Q: What is the starting design, and how does it sit on its target?

A: It is a nanobody against a HigA family addiction module antidote protein from Pseudomonadota, possibly a single domain of it.

Target: MGIRTEDLKTMDFSDIATGDRLSAVTPGDVLQDYLDGAGITAPRLAQAAGIPQARVSDILKGRRAMTADTALRLGRFFSTTPQFWMNLQSAYDLEIAENALGAELEGIRACGV

Starting nanobody: QVQLVESGGGLVQAGASLRLSCAASGSTSFSSNSILGWYRQAPGKQRELVAAIESGGDGANYADSVKGRFTISRDRAKNMVYLQMNSLKPEDTAVYYCNFLYIDGYRARRSWGQGTQVTVSS

This is the structural model for those sequences.
């Protein structure tokens, strides 16, 4: 894989070695970092923030999008803005969609100034 | 794209203090869309988030193991991030990495520093 990783002494190696092949950052990856730092489990977060446990699990695995409701709850719990979480989701969605659409987007003419 | 350089690590005795610094450079100043953070990795362990602060706000989040001992701060004018580490313990021994998680256009990106070693002897 490209970034990320992983060997103990080469943490930033992958983004240098492959240039433009950085992995997309998901809200779930970032949320996992916050859980690991706090030393709490996904079920504990679900209970503390009032988020269904299956929803937390699905977000962590990248199977479910971050919603505004969840972003507000995470912002309170982790002392971030809710916009931080929503912006991560928006960026992820746009990156995935742009990669899937590719050259099709270039065929769309701008409507003028 | 942001480049990060850490400094301030070293060998100290338990109970001592250290202050880590991270200088950020590049085309983008810190914005409200970014998280500035310190991670650490001890030998044989996974990297863990130690402290994080949103560049546009004053809220900080800390790993449970460092609460009350470590303080993250930033100086937006100088593009610096700091980690004040007080009451150091041998368990704090690790390579410490500065991390900047930001939105570049519509893509989320991470920048990592090269790391600075902190060793706390008993």
């Amino acid at each position: 894989m490209g970034i990320r990783t992983e060997d103990l002494k080469t943490m930033d190696f992958s983004d240098i070695a492959t240039g433009d092949r950085l992995s997309a950052v998901t809200p779930g990856d970032v949320l996992q970092d916050y859980l690991d730092g706090a030393g709490i489990t996904a079920p504990r977060l679900a209970q503390a923030a009032g988020i269904p446990q299956a929803r937390v699990s699905d977000i962590l695995k990248g199977r479910r999008a971050m919603t505004a409701d969840t972003a507000l709850r995470l912002g309170r719990f982790f002392s971030t803005t809710p916009q931080f979480w929503m912006n991560l989701q928006s960026a992820y969605d746009l990156e995935i969609a742009e990669n899937a659409l590719g050259a099709e987007l270039e065929g769309i003419r701008a409507c003028g100034v | 794209q942001v480049q990060l350089v850490e400094s301030g690590g070293g060998l100290v005795q338990a109970g001592a203090s250290l202050r880590l610094s991270c200088a950020a450079s590049g085309s983008t100043s810190f914005s409200s869309n970014s998280i500035l953070g310190w991670y650490r990795q001890a030998p044989g362990k996974q990297r863990e988030l130690v402290a994080a602060i949103e560049s546009g706000g004053d809220g900080a989040n800390y790993a449970d193991s460092v609460k009350g001992r470590f303080t993250i701060s930033r100086d937006r004018a100088k593009n610096m991030v700091y980690l004040q580490m007080n009451s150091l313990k041998p368990e704090d021994t690790a390579v410490y990495y500065c991390n900047f998680l930001y939105i570049d256009g519509y893509r989320a990106r991470r920048s990592w520093g090269q790391g600075t070693q902190v060793t706390v002897s008993s």

Every structure and every change in binding described here comes from computation, not measurement. Residues are numbered sequentially along each chain, not by an antibody scheme.

The nanobody lies across a mostly helical surface. Its CDR3 sets Leu101 against the target's Val30, Phe84 and Leu88, and reaches the target's Glu95 and Glu98 with Tyr106 and Arg107. Its Tyr39 and Arg110 hold the target's Asp33, while CDR1 meets the target's Phe84 and Asn87, and CDR2 its Tyr34, Phe78 and Thr81.

Q: The first trial makes two substitutions in the nanobody, Asn33Asp in CDR1 and Glu54Met in CDR2. What happens?

A: The variant is less likely to bind, by the model. Asn33 originally hydrogen-bonds to the target's Asn87, and Glu54 to both the side chain and backbone of the target's Thr81. The variant has no reliable placement, so its contacts are unknown. Methionine cannot reproduce glutamate's hydrogen bonds, but this trial cannot separate the two substitutions.

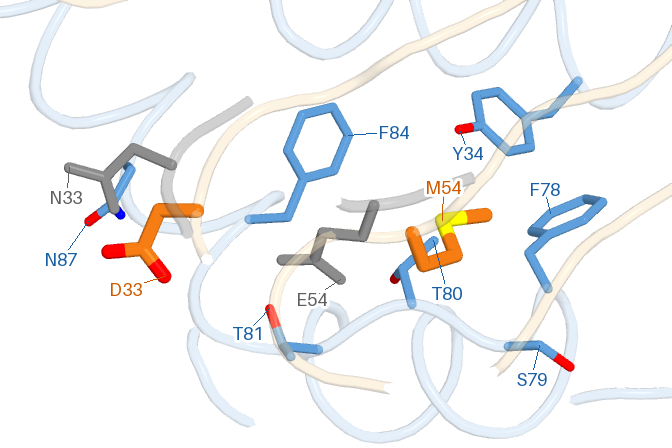
Asn33Asp and Glu54Met, laid onto the starting pose near the target's Thr81 and Asn87, with old side chains gray, new ones orange and target residues blue. Each close-up shows one of several predicted models, with close polar atoms joined by dashes; the discussion ignores those that don't recur across predictions.

Q: What about Ile103His with Ala108Ser, both in CDR3?

A: The model makes binding far less likely. Ile103 grazes the target's Asn87, Leu88 and Ala91, and Ala108 rests on its Val25; after the substitutions, no dependable pose emerges. Both put polar groups beside largely nonpolar surface, which may be the cost, though either could be responsible.

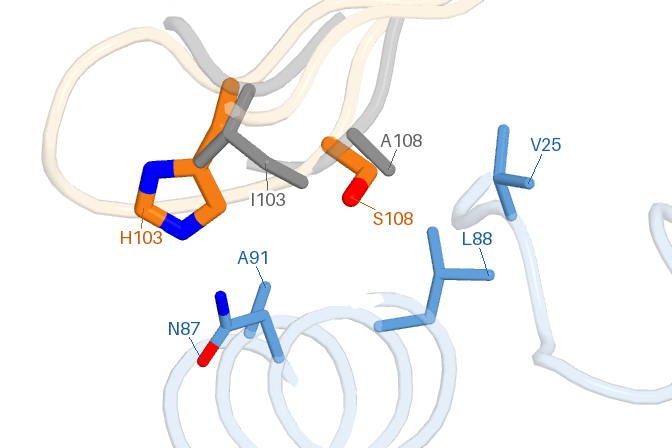
Ile103His and Ala108Ser with the target's Val25, Asn87, Leu88 and Ala91.

Q: And Tyr106Met, in the same loop?

A: Predicted binding becomes less likely. The tyrosine lies along the target's Leu94, Glu95 and Glu98 and hydrogen-bonds to Glu98. Methionine keeps only Leu94, and the nanobody's Arg107 loses a hydrogen bond to the target's Asn99. A broad ring probably covers this helix better than a thin, flexible chain.

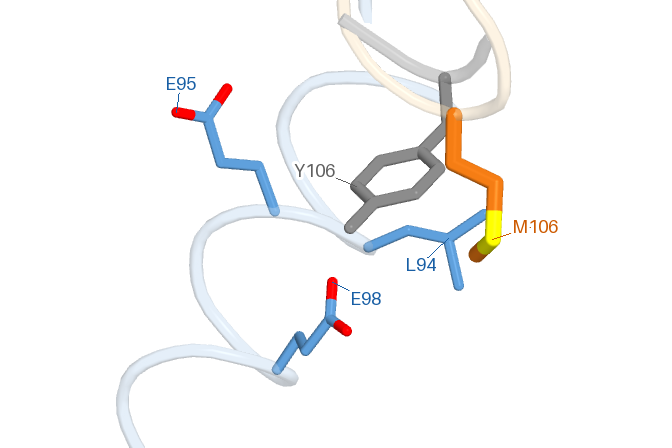
Tyr106Met with the target's Leu94, Glu95 and Glu98.

Q: How does Glu54Arg in CDR2 fare together with Leu101Tyr in CDR3?

A: This pair is much less likely to bind, by the model, which cannot place it with confidence. Arginine reverses the charge of the residue bonded to the target's Thr81. Tyrosine brings a larger ring and a hydroxyl to where leucine nestles among the target's Val30, Phe84 and Leu88. Either could disrupt the fit.

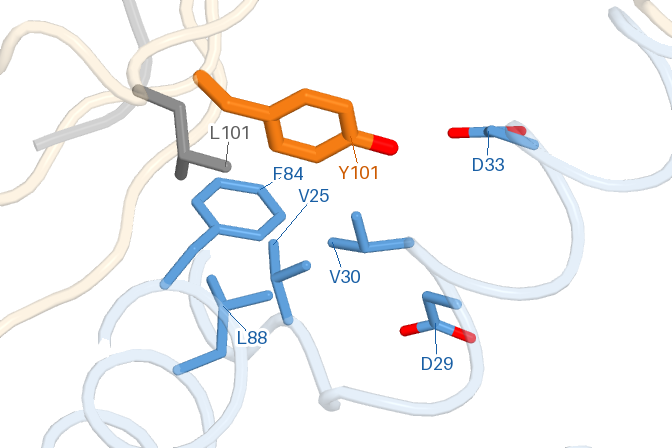
Leu101Tyr with the target's Val30, Phe84 and Leu88.

Q: What does Glu54Met do alone?

A: By the model, it leaves the nanobody less likely to bind. Again there is no trustworthy pose. In this design, glutamate's hydrogen bonds to the target's Thr81 seem to provide an anchor that nothing else replaces. The starting sequence remains the working design.

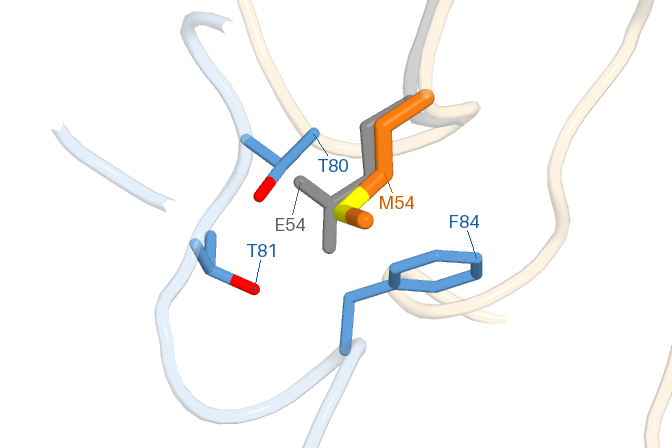
Glu54Met with the target's Thr80, Thr81 and Phe84.

Q: What comes of Asn33Asp with Ile35Gln, both in CDR1?

A: The variant is more likely to bind, by the model, and becomes the working design. The nanobody's Asp33 keeps the hydrogen bond to the target's Asn87 and sits more snugly against it. Gln35 retains isoleucine's contact with the target's Phe84 and adds a hydrogen bond to its Tyr34, while the nanobody's Glu54 gains contact with the target's Thr80. Glutamine plausibly suits this spot because its stem can lean on one ring while its amide bonds to the other's hydroxyl. Neither substitution can be credited alone.

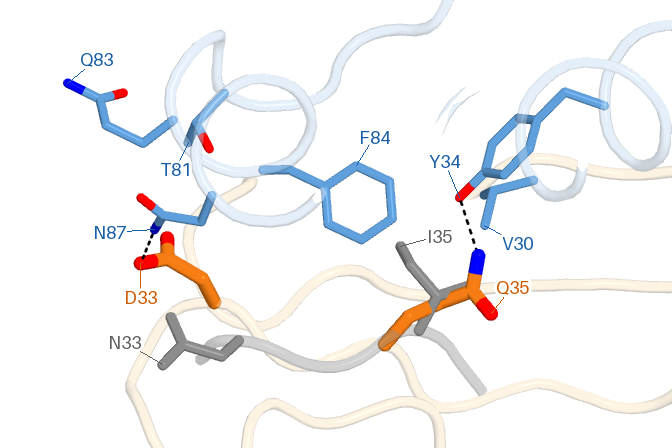
Asn33Asp and Ile35Gln with the target's Tyr34, Phe84 and Asn87.

Q: With those two in place, what about Ala52Lys in CDR2?

A: Binding is predicted to be far less likely. The alanine only brushes the target's Tyr34, and the lysine variant finds no convincing pose. A long, charged side chain probably has too little room here.

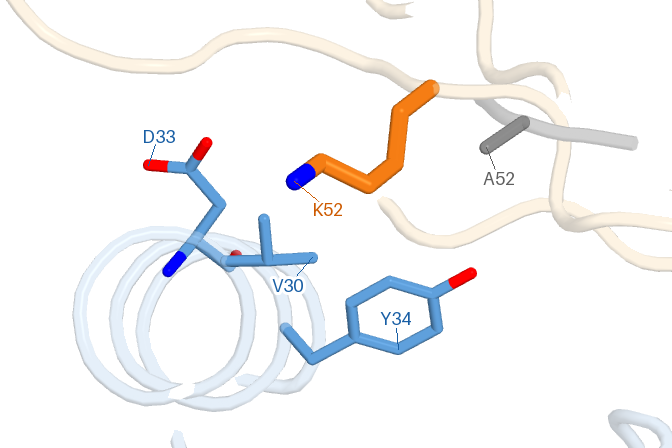
Ala52Lys with the target's Val30, Asp33 and Tyr34.

Q: And Glu54Phe in CDR2 with Ile103Leu in CDR3?

A: The model rates this less likely to bind than the working design. There, Glu54 hydrogen-bonds to the target's Tyr34 and touches its Tyr34, Thr80 and Phe84. Phenylalanine keeps Thr80 and Phe84 but loses Tyr34, which the nanobody's Gln35 now leans against. Leu103 only skims the target's Asn87 and Ala91, where isoleucine sits firmly. The lost bond, the looser fit or both could account for the result.

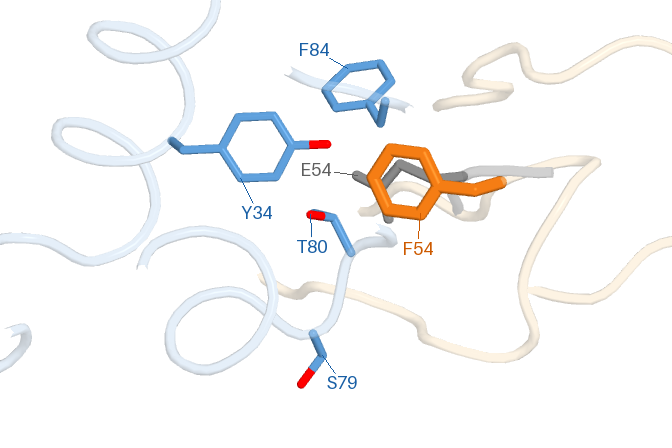
Glu54Phe with the target's Tyr34, Thr80 and Phe84.

Q: What follows from Gln35Asn in CDR1 and Arg110Glu in CDR3?

A: They make binding less likely, by the model. Asn35 preserves glutamine's contacts with the target's Tyr34 and Phe84. Glu110, however, loses arginine's salt bridge to the target's Asp33 and finds no lasting partner. The pose shifts, and the nanobody's Asp58 gains a backbone hydrogen bond with the target's Ser79. Putting one acid near another is the likelier cause, though it is not isolated.

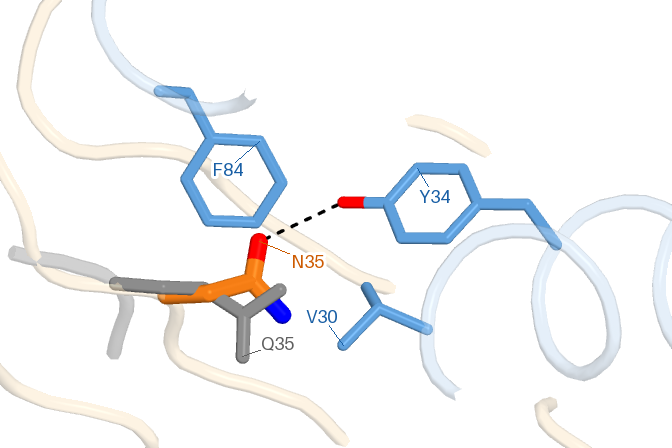
Gln35Asn with the target's Val30, Tyr34 and Phe84.

Q: What does Ala52Tyr do in CDR2?

A: The nanobody becomes far less likely to bind in the prediction. Tyr52 presses on the target's Tyr34, which alanine hardly reaches, and so does the nanobody's Gln35. But the pose moves: the nanobody's Asn61 loses its packing against the target's Tyr34 and Phe78, and its Ala63 leaves the target's Gly37. Taken with lysine, this suggests that bulk at position 52 pushes neighboring contacts apart.

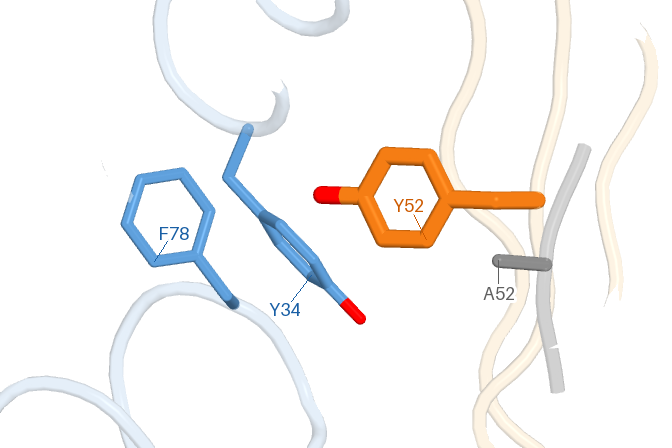
Ala52Tyr with the target's Tyr34 and Phe78.

Q: And Gly59Leu, further along CDR2?

A: By the model, this one is more likely to bind, and it is carried into the working design. Glycine scarcely meets the target's Ser79, whereas leucine lies across the loop formed by Ser79, Thr80 and Thr81. The pose shifts and the nanobody's Asn61 loses its packing against the target's Phe78, but covering the loop apparently outweighs that. There seems to be room here for a nonpolar side chain.

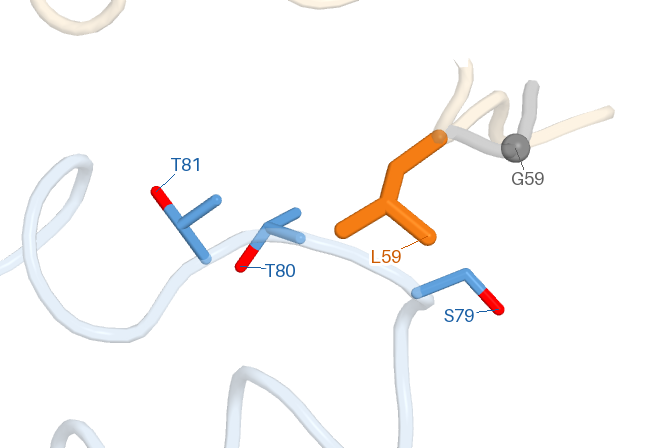
Gly59Leu with the target's Ser79, Thr80 and Thr81.

Q: How does Glu54Met fare on this working design?

A: It now makes the nanobody more likely to bind, by the model, and is kept. Before the substitution, Glu54 touches the target's Thr80, Thr81 and Phe84 and hydrogen-bonds to Thr81. Methionine rests on Thr80 and Phe84, while the nanobody's Asp33 takes up a hydrogen bond to Thr81 and touches the target's Gln83. The nanobody's Arg107 loses its bond to the target's Asn99.

The same substitution is unfavorable in the starting design, so context matters. Perhaps Asp33, Gln35 and Leu59 together secure this region, freeing position 54 for nonpolar packing. Asp33 by itself is not enough, as the first trial shows.

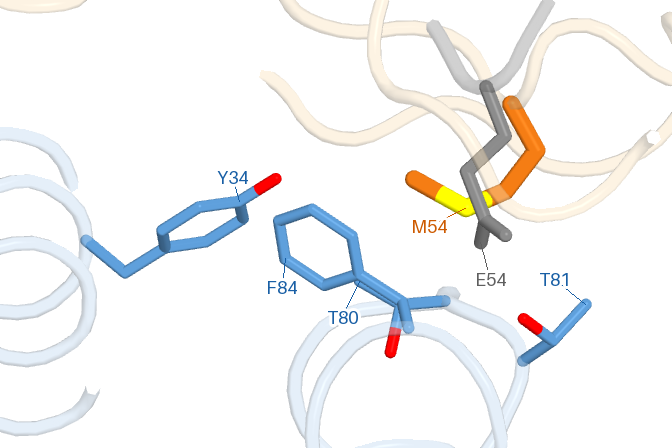
Glu54Met with the target's Tyr34, Thr80, Thr81 and Phe84.

Q: What about Tyr106Trp in CDR3?

A: The predicted likelihood of binding is about the same, and tyrosine stays. It touches the target's Leu94 and Glu98, while tryptophan touches only Leu94. Methionine also keeps only Leu94 yet fares worse on the starting design, so the contacts do not fully explain this; an aromatic ring may be what counts.

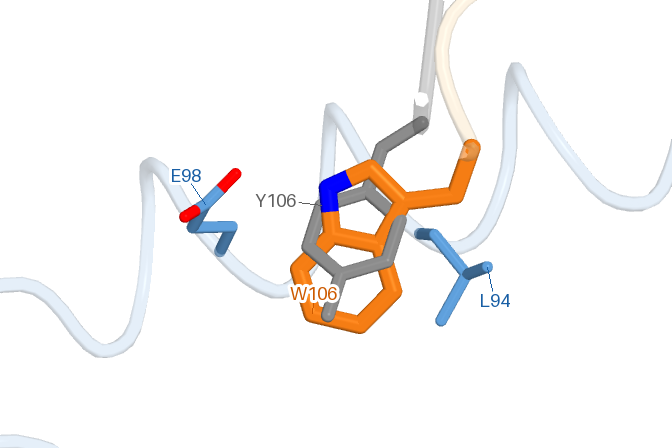
Tyr106Trp with the target's Leu94 and Glu98.

Q: And Arg109Ser, also in CDR3?

A: The model finds binding neither more nor less likely, so the working design stands. Neither side chain has a persistent contact with the target, which probably explains the indifference.

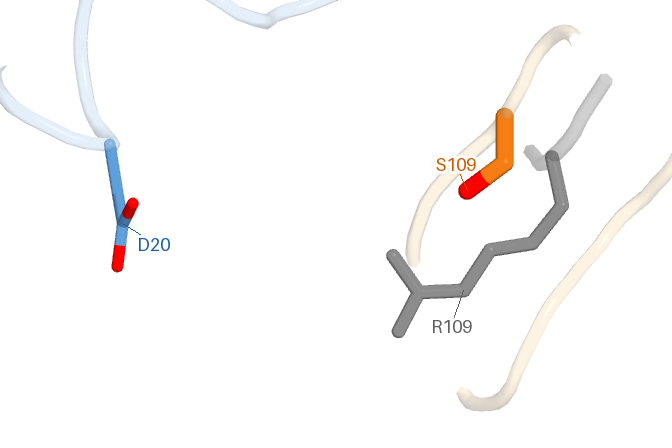
Arg109Ser with the target's Asp20.

Q: What happens with Arg107Tyr in that loop?

A: The chance of binding is essentially unchanged, by the model, and arginine is retained. Arginine lies against the target's Glu95 and forms salt bridges with Glu95 and Glu98. Tyrosine still lies against Glu95 and hydrogen-bonds to Glu98. That appears to compensate, perhaps because exposed salt bridges often contribute little in water.

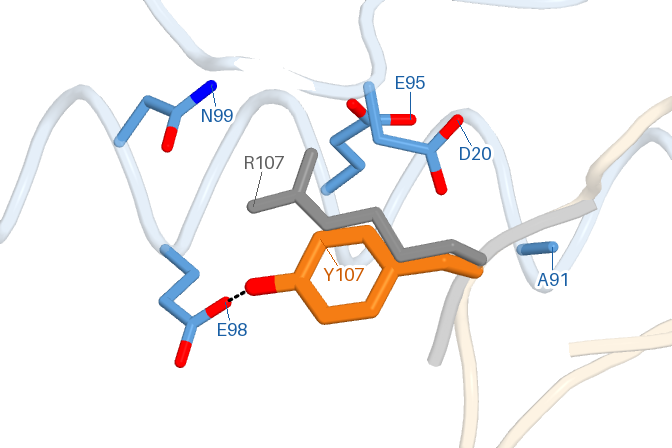
Arg107Tyr with the target's Glu95, Glu98 and Asn99.

Q: And Ala60Thr in CDR2?

A: It leaves the modelled likelihood of binding about level and is not kept. Alanine grazes the target's Ser79, and threonine grazes Ser79 and Phe78. Neither seems close enough to matter.

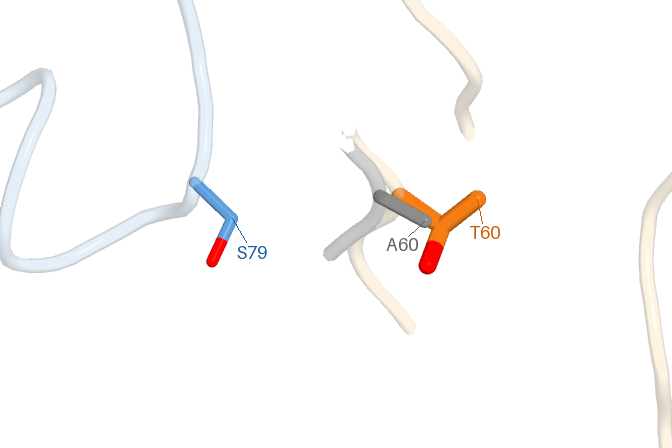
Ala60Thr with the target's Ser79.

Q: Which design is best overall?

A: The one carrying Asn33Asp, Ile35Gln, Glu54Met and Gly59Leu. By the model, it is far more likely to bind than the starting design, and its interface is predicted with confidence.

Final nanobody: QVQLVESGGGLVQAGASLRLSCAASGSTSFSSDSQLGWYRQAPGKQRELVAAIMSGGDLANYADSVKGRFTISRDRAKNMVYLQMNSLKPEDTAVYYCNFLYIDGYRARRSWGQGTQVTVSS

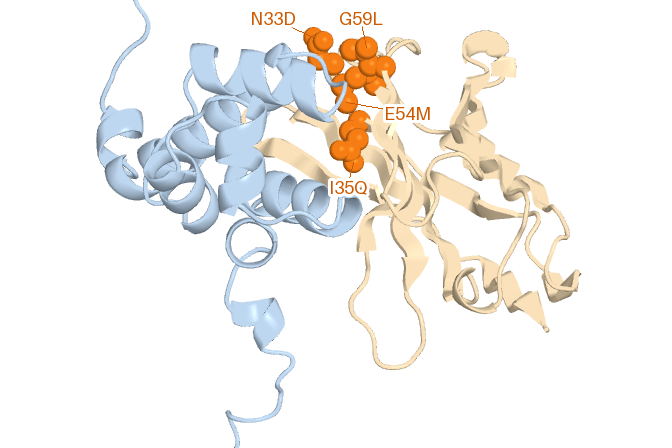
The whole final complex, with the target pale blue, the nanobody pale orange and the side chains that differ from the start as orange spheres.

Q: What does this target want from a binder?

A: The predictions favor nonpolar cover on the target's Ser79 to Thr81 loop and nearby Phe84, supplied by the nanobody's Leu59 and Met54, with polar partners alongside: Asp33 for the target's Thr81 and Gln35 for its Tyr34. Methionine at 54 is favored only once the other three are present.

The favored design also keeps Leu101, Ile103 and Ala108 against the largely nonpolar surface around the target's Val25, Val30 and Leu88, and Tyr39 and Arg110 on the target's Asp33. Its Asn61, Ala63 and Asp64 hold the edge at the target's Phe78 and Gly37. These positions are untested or changed only in pairs, so their individual importance is uncertain. Near the target's Leu94, Glu95 and Glu98, the predictions favor an aromatic residue at nanobody position 106 and accept arginine or tyrosine at 107. Positions 60 and 109 tolerate the substitutions tried.

They argue against bulk at nanobody position 52, methionine at 106, and removing the polar partner of the target's Thr81 without a replacement. More tentatively, they disfavor an acid at 110 and polar side chains at 101, 103 and 108.